# A minibinder against a Poseidonia TusA family sulfurtransferase

The binder covered an exposed loop and two neighbouring helices on a sulfurtransferase TusA family protein from Poseidonia, a surface with a hydrophobic centre and charged edges. All structures and binding effects described here were predicted by computation, and none was measured at the bench.

Target sequence: MAEKKSEVKATHRLDVLGFYCPVPVVKTRQTLHKLTNGDVLEVLADDPETLHDMPLLLNRSQHQLLGIVNENGEIRFTIEVIK

Starting binder, 65 residues: DDEFFRFLRNNPSIERRVVLPLILYILDNPDEDTREVIRLVREIARRSPDPRYARQVIALLEELQ

Predicted complex (target, then binder):
Amino acid sequence: MAEKKSEVKATHRLDVLGFYCPVPVVKTRQTLHKLTNGDVLEVLADDPETLHDMPLLLNRSQHQLLGIVNENGEIRFTIEVIK
Amino acid sequence: DDEFFRFLRNNPSIERRVVLPLILYILDNPDEDTREVIRLVREIARRSPDPRYARQVIALLEELQ
Repeated sequence: MAEKKSEVKATHRLDVLGFYCPVPVVKTRQTLHKLTNGDVLEVLADDPETLHDMPLLLNRSQHQLLGIVNENGEIRFTIEVIK
Repeated sequence: DDEFFRFLRNNPSIERRVVLPLILYILDNPDEDTREVIRLVREIARRSPDPRYARQVIALLEELQ
């Protein structure tokens, strides 16, 4: 039984809870730099400014923002690494 | 530029919007001499009214060196 288009399995996870922007965004960039084409990075943040800054980072790159889930004060970004 | 730093200290949302692109510039130009940009970001952060934010940015800059 397959769940189409609504499920992407992360290959890596970055926990940046407790950090203020720009730190979560910079750490995400550094992590993406180390990953391989086709990896999927899940970033967990709690600074609401990341909702603004993360898309700005990714729009300057080839990486694809696959989704944002914002629940209970935690924001989860799912990013496909494209190099 | 005491007026510049005073303005940023009094406008933390603008400070954060200035600091991010400066750090991204440092990271995107590894072959450039960016010591002056690093010094600028450190000074902005040091003067920030939020000590937790300041410590986090300064720690981040140390990782870049």

The target's loop ran from G18 to P22. One helix supplied V23, V25, V26 and R29, and the other E49, D53, L56, L57 and R60. The binder met them with its second and fourth helices. Each candidate was made from the template, the best design up to that point.

## Binder helices 2 and 4

The first candidate changed V to E at position 19, L to F at position 24 and L to N at position 27. The old residues touched target P22, R60, and R29 with Q30, respectively. The modelled interaction got much weaker, and no reliable pose emerged. Making two hydrophobic contact residues polar may have been responsible.

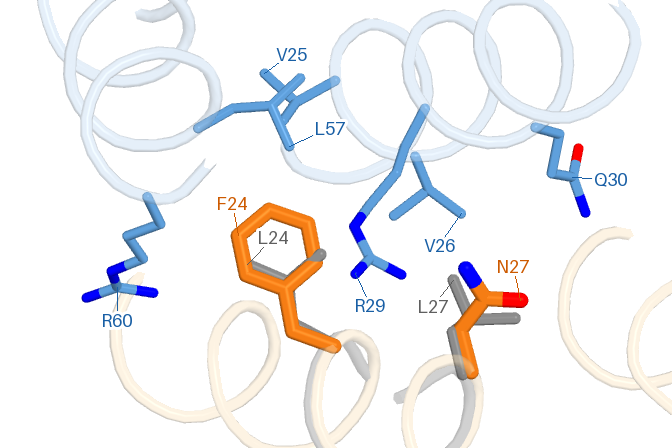
L to F at position 24 and L to N at position 27 near target V25, R29 and Q30, with old side chains gray, new ones orange and target residues blue. Here and below, any dashes link polar atoms that lie close in one sampled model; a bond that most other predictions lack is treated as absent in the text.

Next came L to F at position 24, R to H at position 52 and Y to F at position 53. The leucine rested on target R60, and the other two lay by target Y20. The predicted effect was negative. Binder F24 reached target V25, R29 and L57, but F53 shifted to target C21 and P22, and binder R16 lost its salt bridge to target D47. These shifts may have outweighed the added packing.

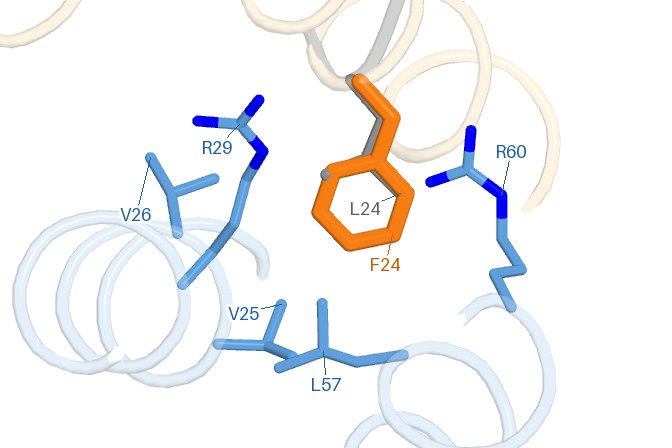
L to F at position 24, beside target V25, R29, L57 and R60.

Helix 4 then received R to M at position 52, Y to F at position 53 and Q to I at position 56. All bordered target Y20, and the glutamine hydrogen-bonded to the target backbone at G18 and Y20. Predicted binding was essentially unchanged. Isoleucine could not make those bonds, but binder M52 settled against target Y20, perhaps compensating.

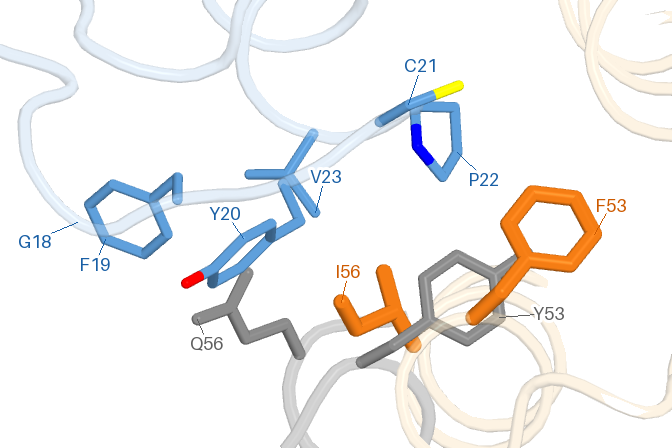
Q to I at position 56 and Y to F at position 53, along target G18 to V23.

Another candidate combined L to T at position 20, L to F at position 24 and P to E at position 51. Binder L20 had touched target P22, V25 and D53, L24 had touched target R60, and P51 had no lasting partner. The predicted effect was neutral. The threonine kept only target P22, while the phenylalanine took over target V25, a plausibly even trade.

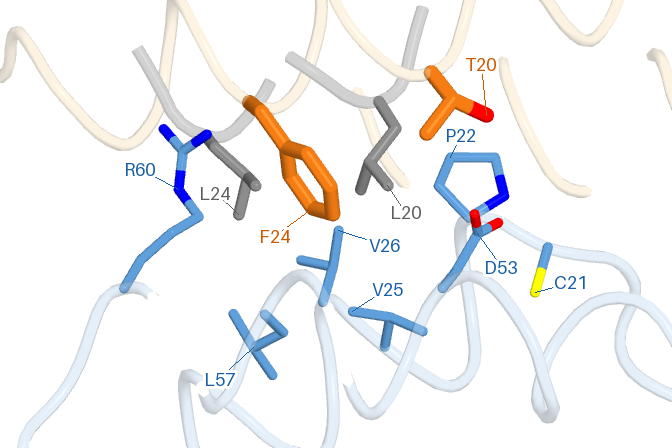
L to T at position 20 and L to F at position 24, near target P22, V25 and D53.

L to Q at position 24, R to L at position 52 and Q to F at position 56 replaced residues facing target R60, Y20 and the loop backbone, respectively. This candidate was expected to be a much weaker binder. It could not be placed with confidence, leaving no contacts to explain why.

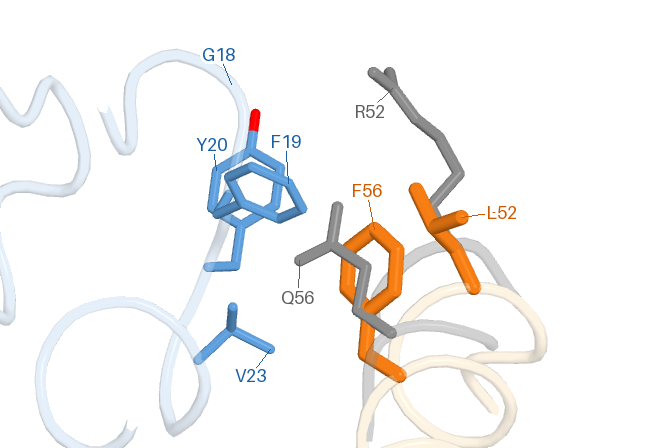
Q to F at position 56 and R to L at position 52, near target G18, F19 and Y20.

R to Y at position 17, L to W at position 24 and Y to H at position 53 altered the partners of target E49, R60 and Y20. The modelled interaction held about level. The tryptophan covered target V25, V26, R29 and L57. Binder Y17 made no stable contact, but R16 switched from target D47 to E49, possibly standing in for the lost arginine.

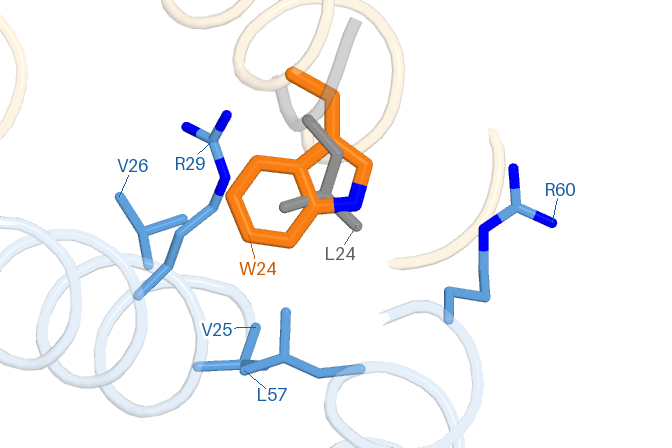
L to W at position 24, beside target V25, V26, R29 and L57.

## Around target P22 and D53

The next mutations were L to T at position 20, I to V at position 23 and P to E at position 30. The leucine lay on target P22, V25 and D53, the isoleucine on target V26, and the proline made no regular contact. The modelled interaction got much stronger, and this became the template. Binder T20 hydrogen-bonded to target D53, binder V23 met target P22, and binder R52 bonded to the backbone of target G18. Smaller side chains may have let helix 2 seat better, though no single mutation could be credited.

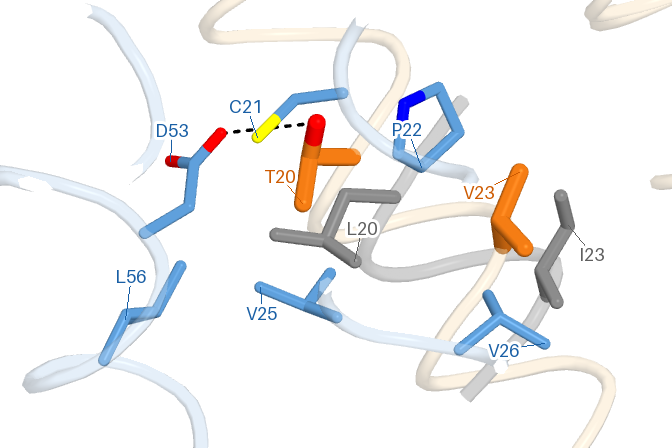
L to T at position 20 and I to V at position 23, near target P22, V26 and D53.

On this template, T to K at position 20 replaced the partner of target P22 and D53, while R to M at position 52 and Y to M at position 53 replaced two residues against target Y20. The predicted effect was strongly negative, with no dependable pose. Lysine may have been too long, or too costly to bury, where leucine and threonine had fitted.

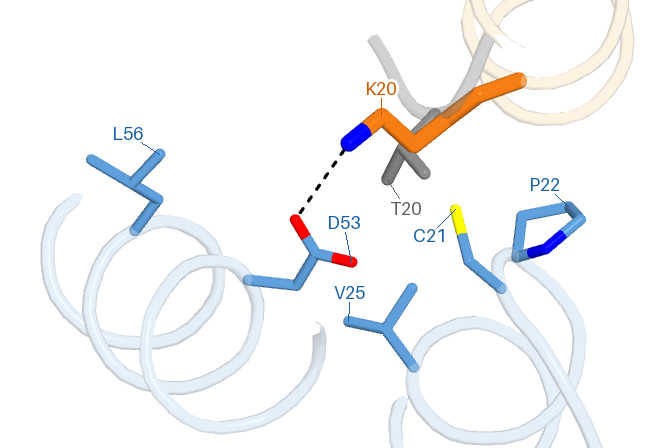
T to K at position 20, near target P22, V25 and D53.

## The target's loop and acidic edge

R to Y at position 16, R to S at position 17 and Y to F at position 53 were tried together. The arginines formed salt bridges with target D47 and E49, and the tyrosine leaned on target Y20. A much weaker binder was predicted. Binder Y16 and F53 both met target C21, while S17 only grazed target E49. Removing both positive charges probably left the acidic edge poorly matched.

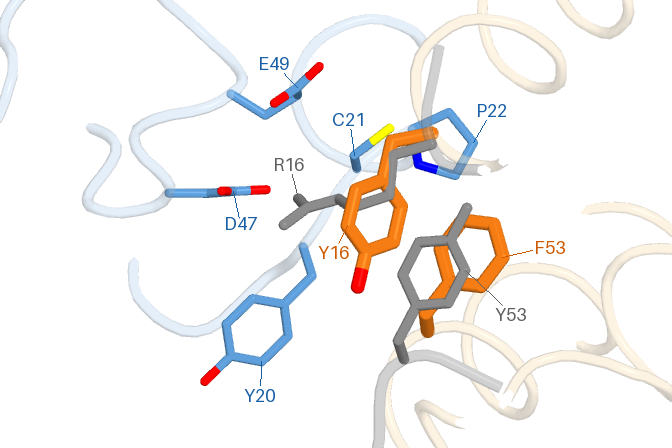
Y to F at position 53 and R to Y at position 16, near target Y20, C21, D47 and E49.

The following candidate carried R to Q at position 17, D to S at position 50 and R to E at position 52. Binder R17 had engaged target E49 and H52, D50 had brushed target Y20, and R52 had held target G18 and Y20. The modelled interaction weakened. Binder E52 stayed on target Y20 without the backbone bond, and Q17 and S50 found no steady partners. Losing positive charge near an acidic surface may have contributed.

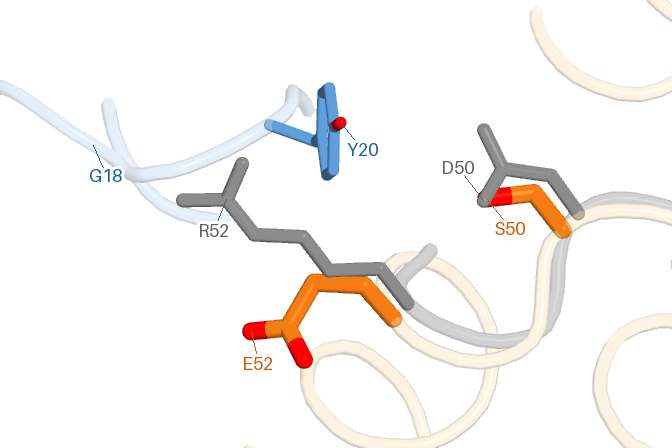
R to E at position 52 and D to S at position 50, near target G18 and Y20.

R to V at position 17, Y to D at position 53 and Q to M at position 56 changed residues that engaged target E49, Y20 and the loop backbone. Predicted binding fell sharply, and the pose was uncertain. Giving up a salt bridge, aromatic packing and hydrogen bonds together was probably too much.

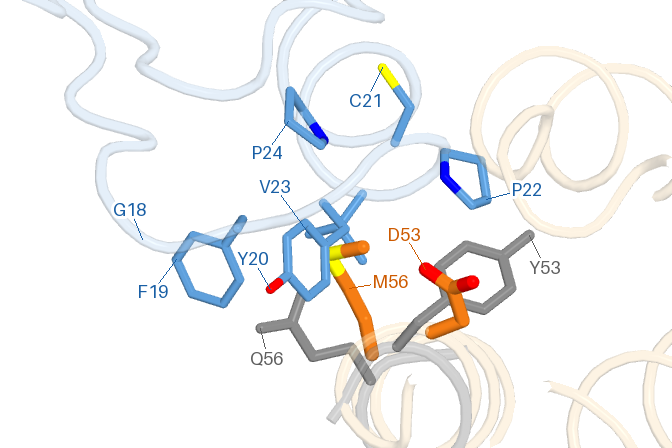
Q to M at position 56 and Y to D at position 53, overlaid on the template's pose beside target G18 to P24.

## The face of the target's helices

L to F at position 24, L to E at position 27 and Y to L at position 53 came next. Binder L24 had skimmed target R29 and L57, L27 had rested on target V26 and R29, and Y53 on target Y20. The effect was predicted to be strongly negative. Binder E27 formed a salt bridge with target R29, but L53 hardly reached the loop and T20 lost target D53. The new charge pair apparently could not repay those losses.

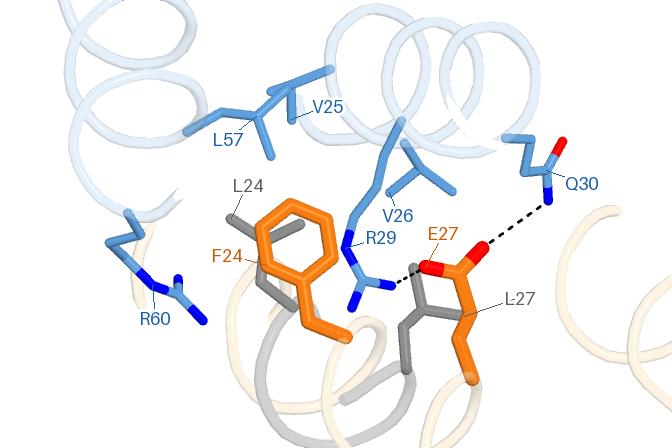
L to F at position 24 and L to E at position 27, near target V26, R29 and Q30.

V to I at position 23, L to V at position 27 and D to L at position 50 altered residues touching target P22, V26 with R29, and, faintly, Y20. The modelled interaction became far weaker. Binder I23 kept target P22, but V27 fell short of target V26, and Q56 lost its bond to target G18. These modest changes did not fully explain the drop.

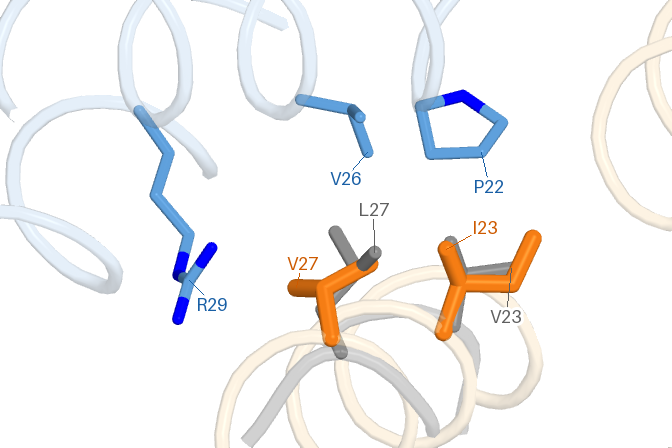
L to V at position 27 and V to I at position 23, near target P22, V26 and R29.

Another candidate joined F to V at position 5, P to D at position 21 and L to F at position 24. Binder F5 had no consistent target contact, P21 grazed target L56, and L24 grazed target R29 and L57. The predicted effect was positive, making this the new template. Binder F24 spread across target V25, D53, L56, L57 and R60. Salt bridges linked binder R17 to target D53 and binder E30 to target R29, although T20 lost its hydrogen bond. Phenylalanine had appeared here before without a net gain, so any benefit probably depended on the surrounding residues.

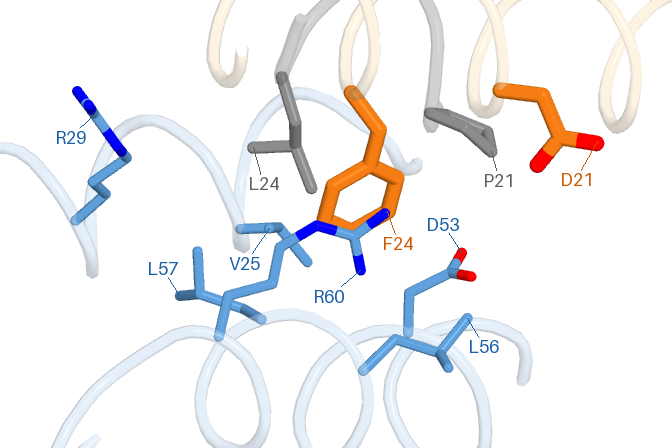
L to F at position 24 and P to D at position 21, near target V25, L56, L57 and R60.

R to N at position 17, F to M at position 24 and L to R at position 27 replaced the partners of target E49 and D53, the patch around target L57, and target R29. The result was expected to bind much more weakly. Binder N17 made neither salt bridge, M24 kept only target V25, and R27 sat by the like-charged target R29. Any of these could have contributed.

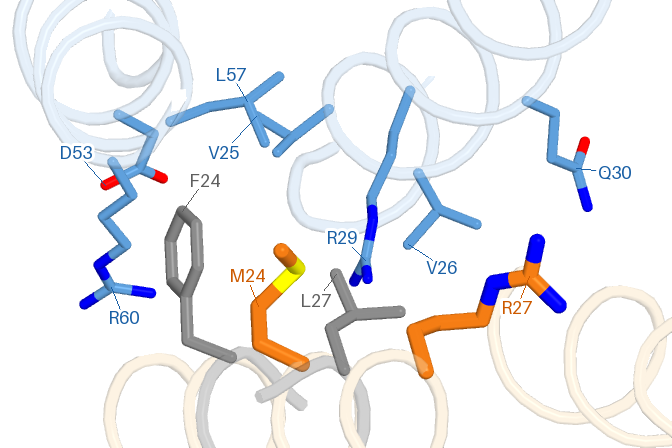
F to M at position 24 and L to R at position 27, near target V25, V26 and R29.

V to K at position 23, F to I at position 24 and L to I at position 27 changed residues lying on target P22, the L57 patch and R29. The modelled interaction got much weaker, with no trustworthy pose. A charge in the hydrophobic centre and the loss of the aromatic ring were plausible causes.

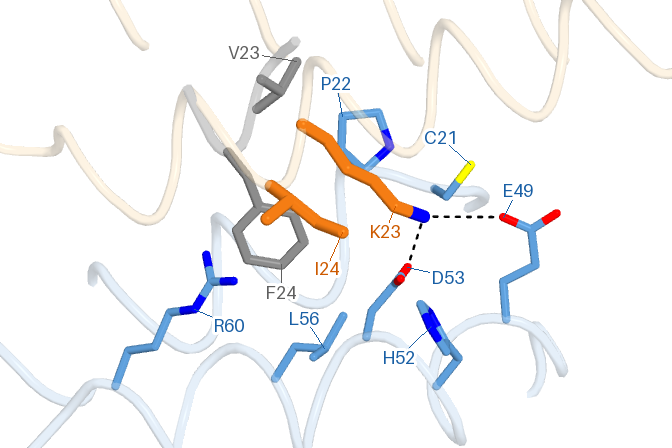
F to I at position 24 and V to K at position 23, near target P22, D53, L56 and R60.

## The whole interface

The best design carried F to V at position 5, L to T at position 20, P to D at position 21, I to V at position 23, L to F at position 24 and P to E at position 30. It had a confidently modelled interface and was expected to be a much stronger binder than the start.

Final binder: DDEFVRFLRNNPSIERRVVTDLVFYILDNEDEDTREVIRLVREIARRSPDPRYARQVIALLEELQ

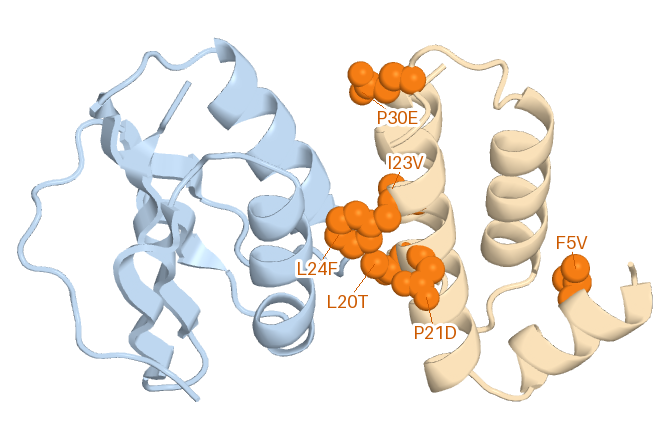
The final complex, with the target pale blue, the binder pale orange and side chains that differ from the start as orange spheres.

The predictions favored compact side chains at binder positions 20 and 23 against target P22 and, in that setting, phenylalanine at position 24 between the target's helices. Binder L27 rested on target R29, and L60 covered target P22, V23 and V26. Complementary charges lined the edges: binder R17 with target E49 and D53, D28 with target R60, and E30 with target R29. Binder R52, Y53 and Q56 held the target's loop through packing and backbone hydrogen bonds, although each was replaced at least once without a net predicted loss.

The predictions disfavored charges at binder positions 19, 20 and 23, removal of both arginines facing the acidic edge, and every tested replacement of L27. Because the mutations came in groups, these preferences rested on combinations rather than isolated effects.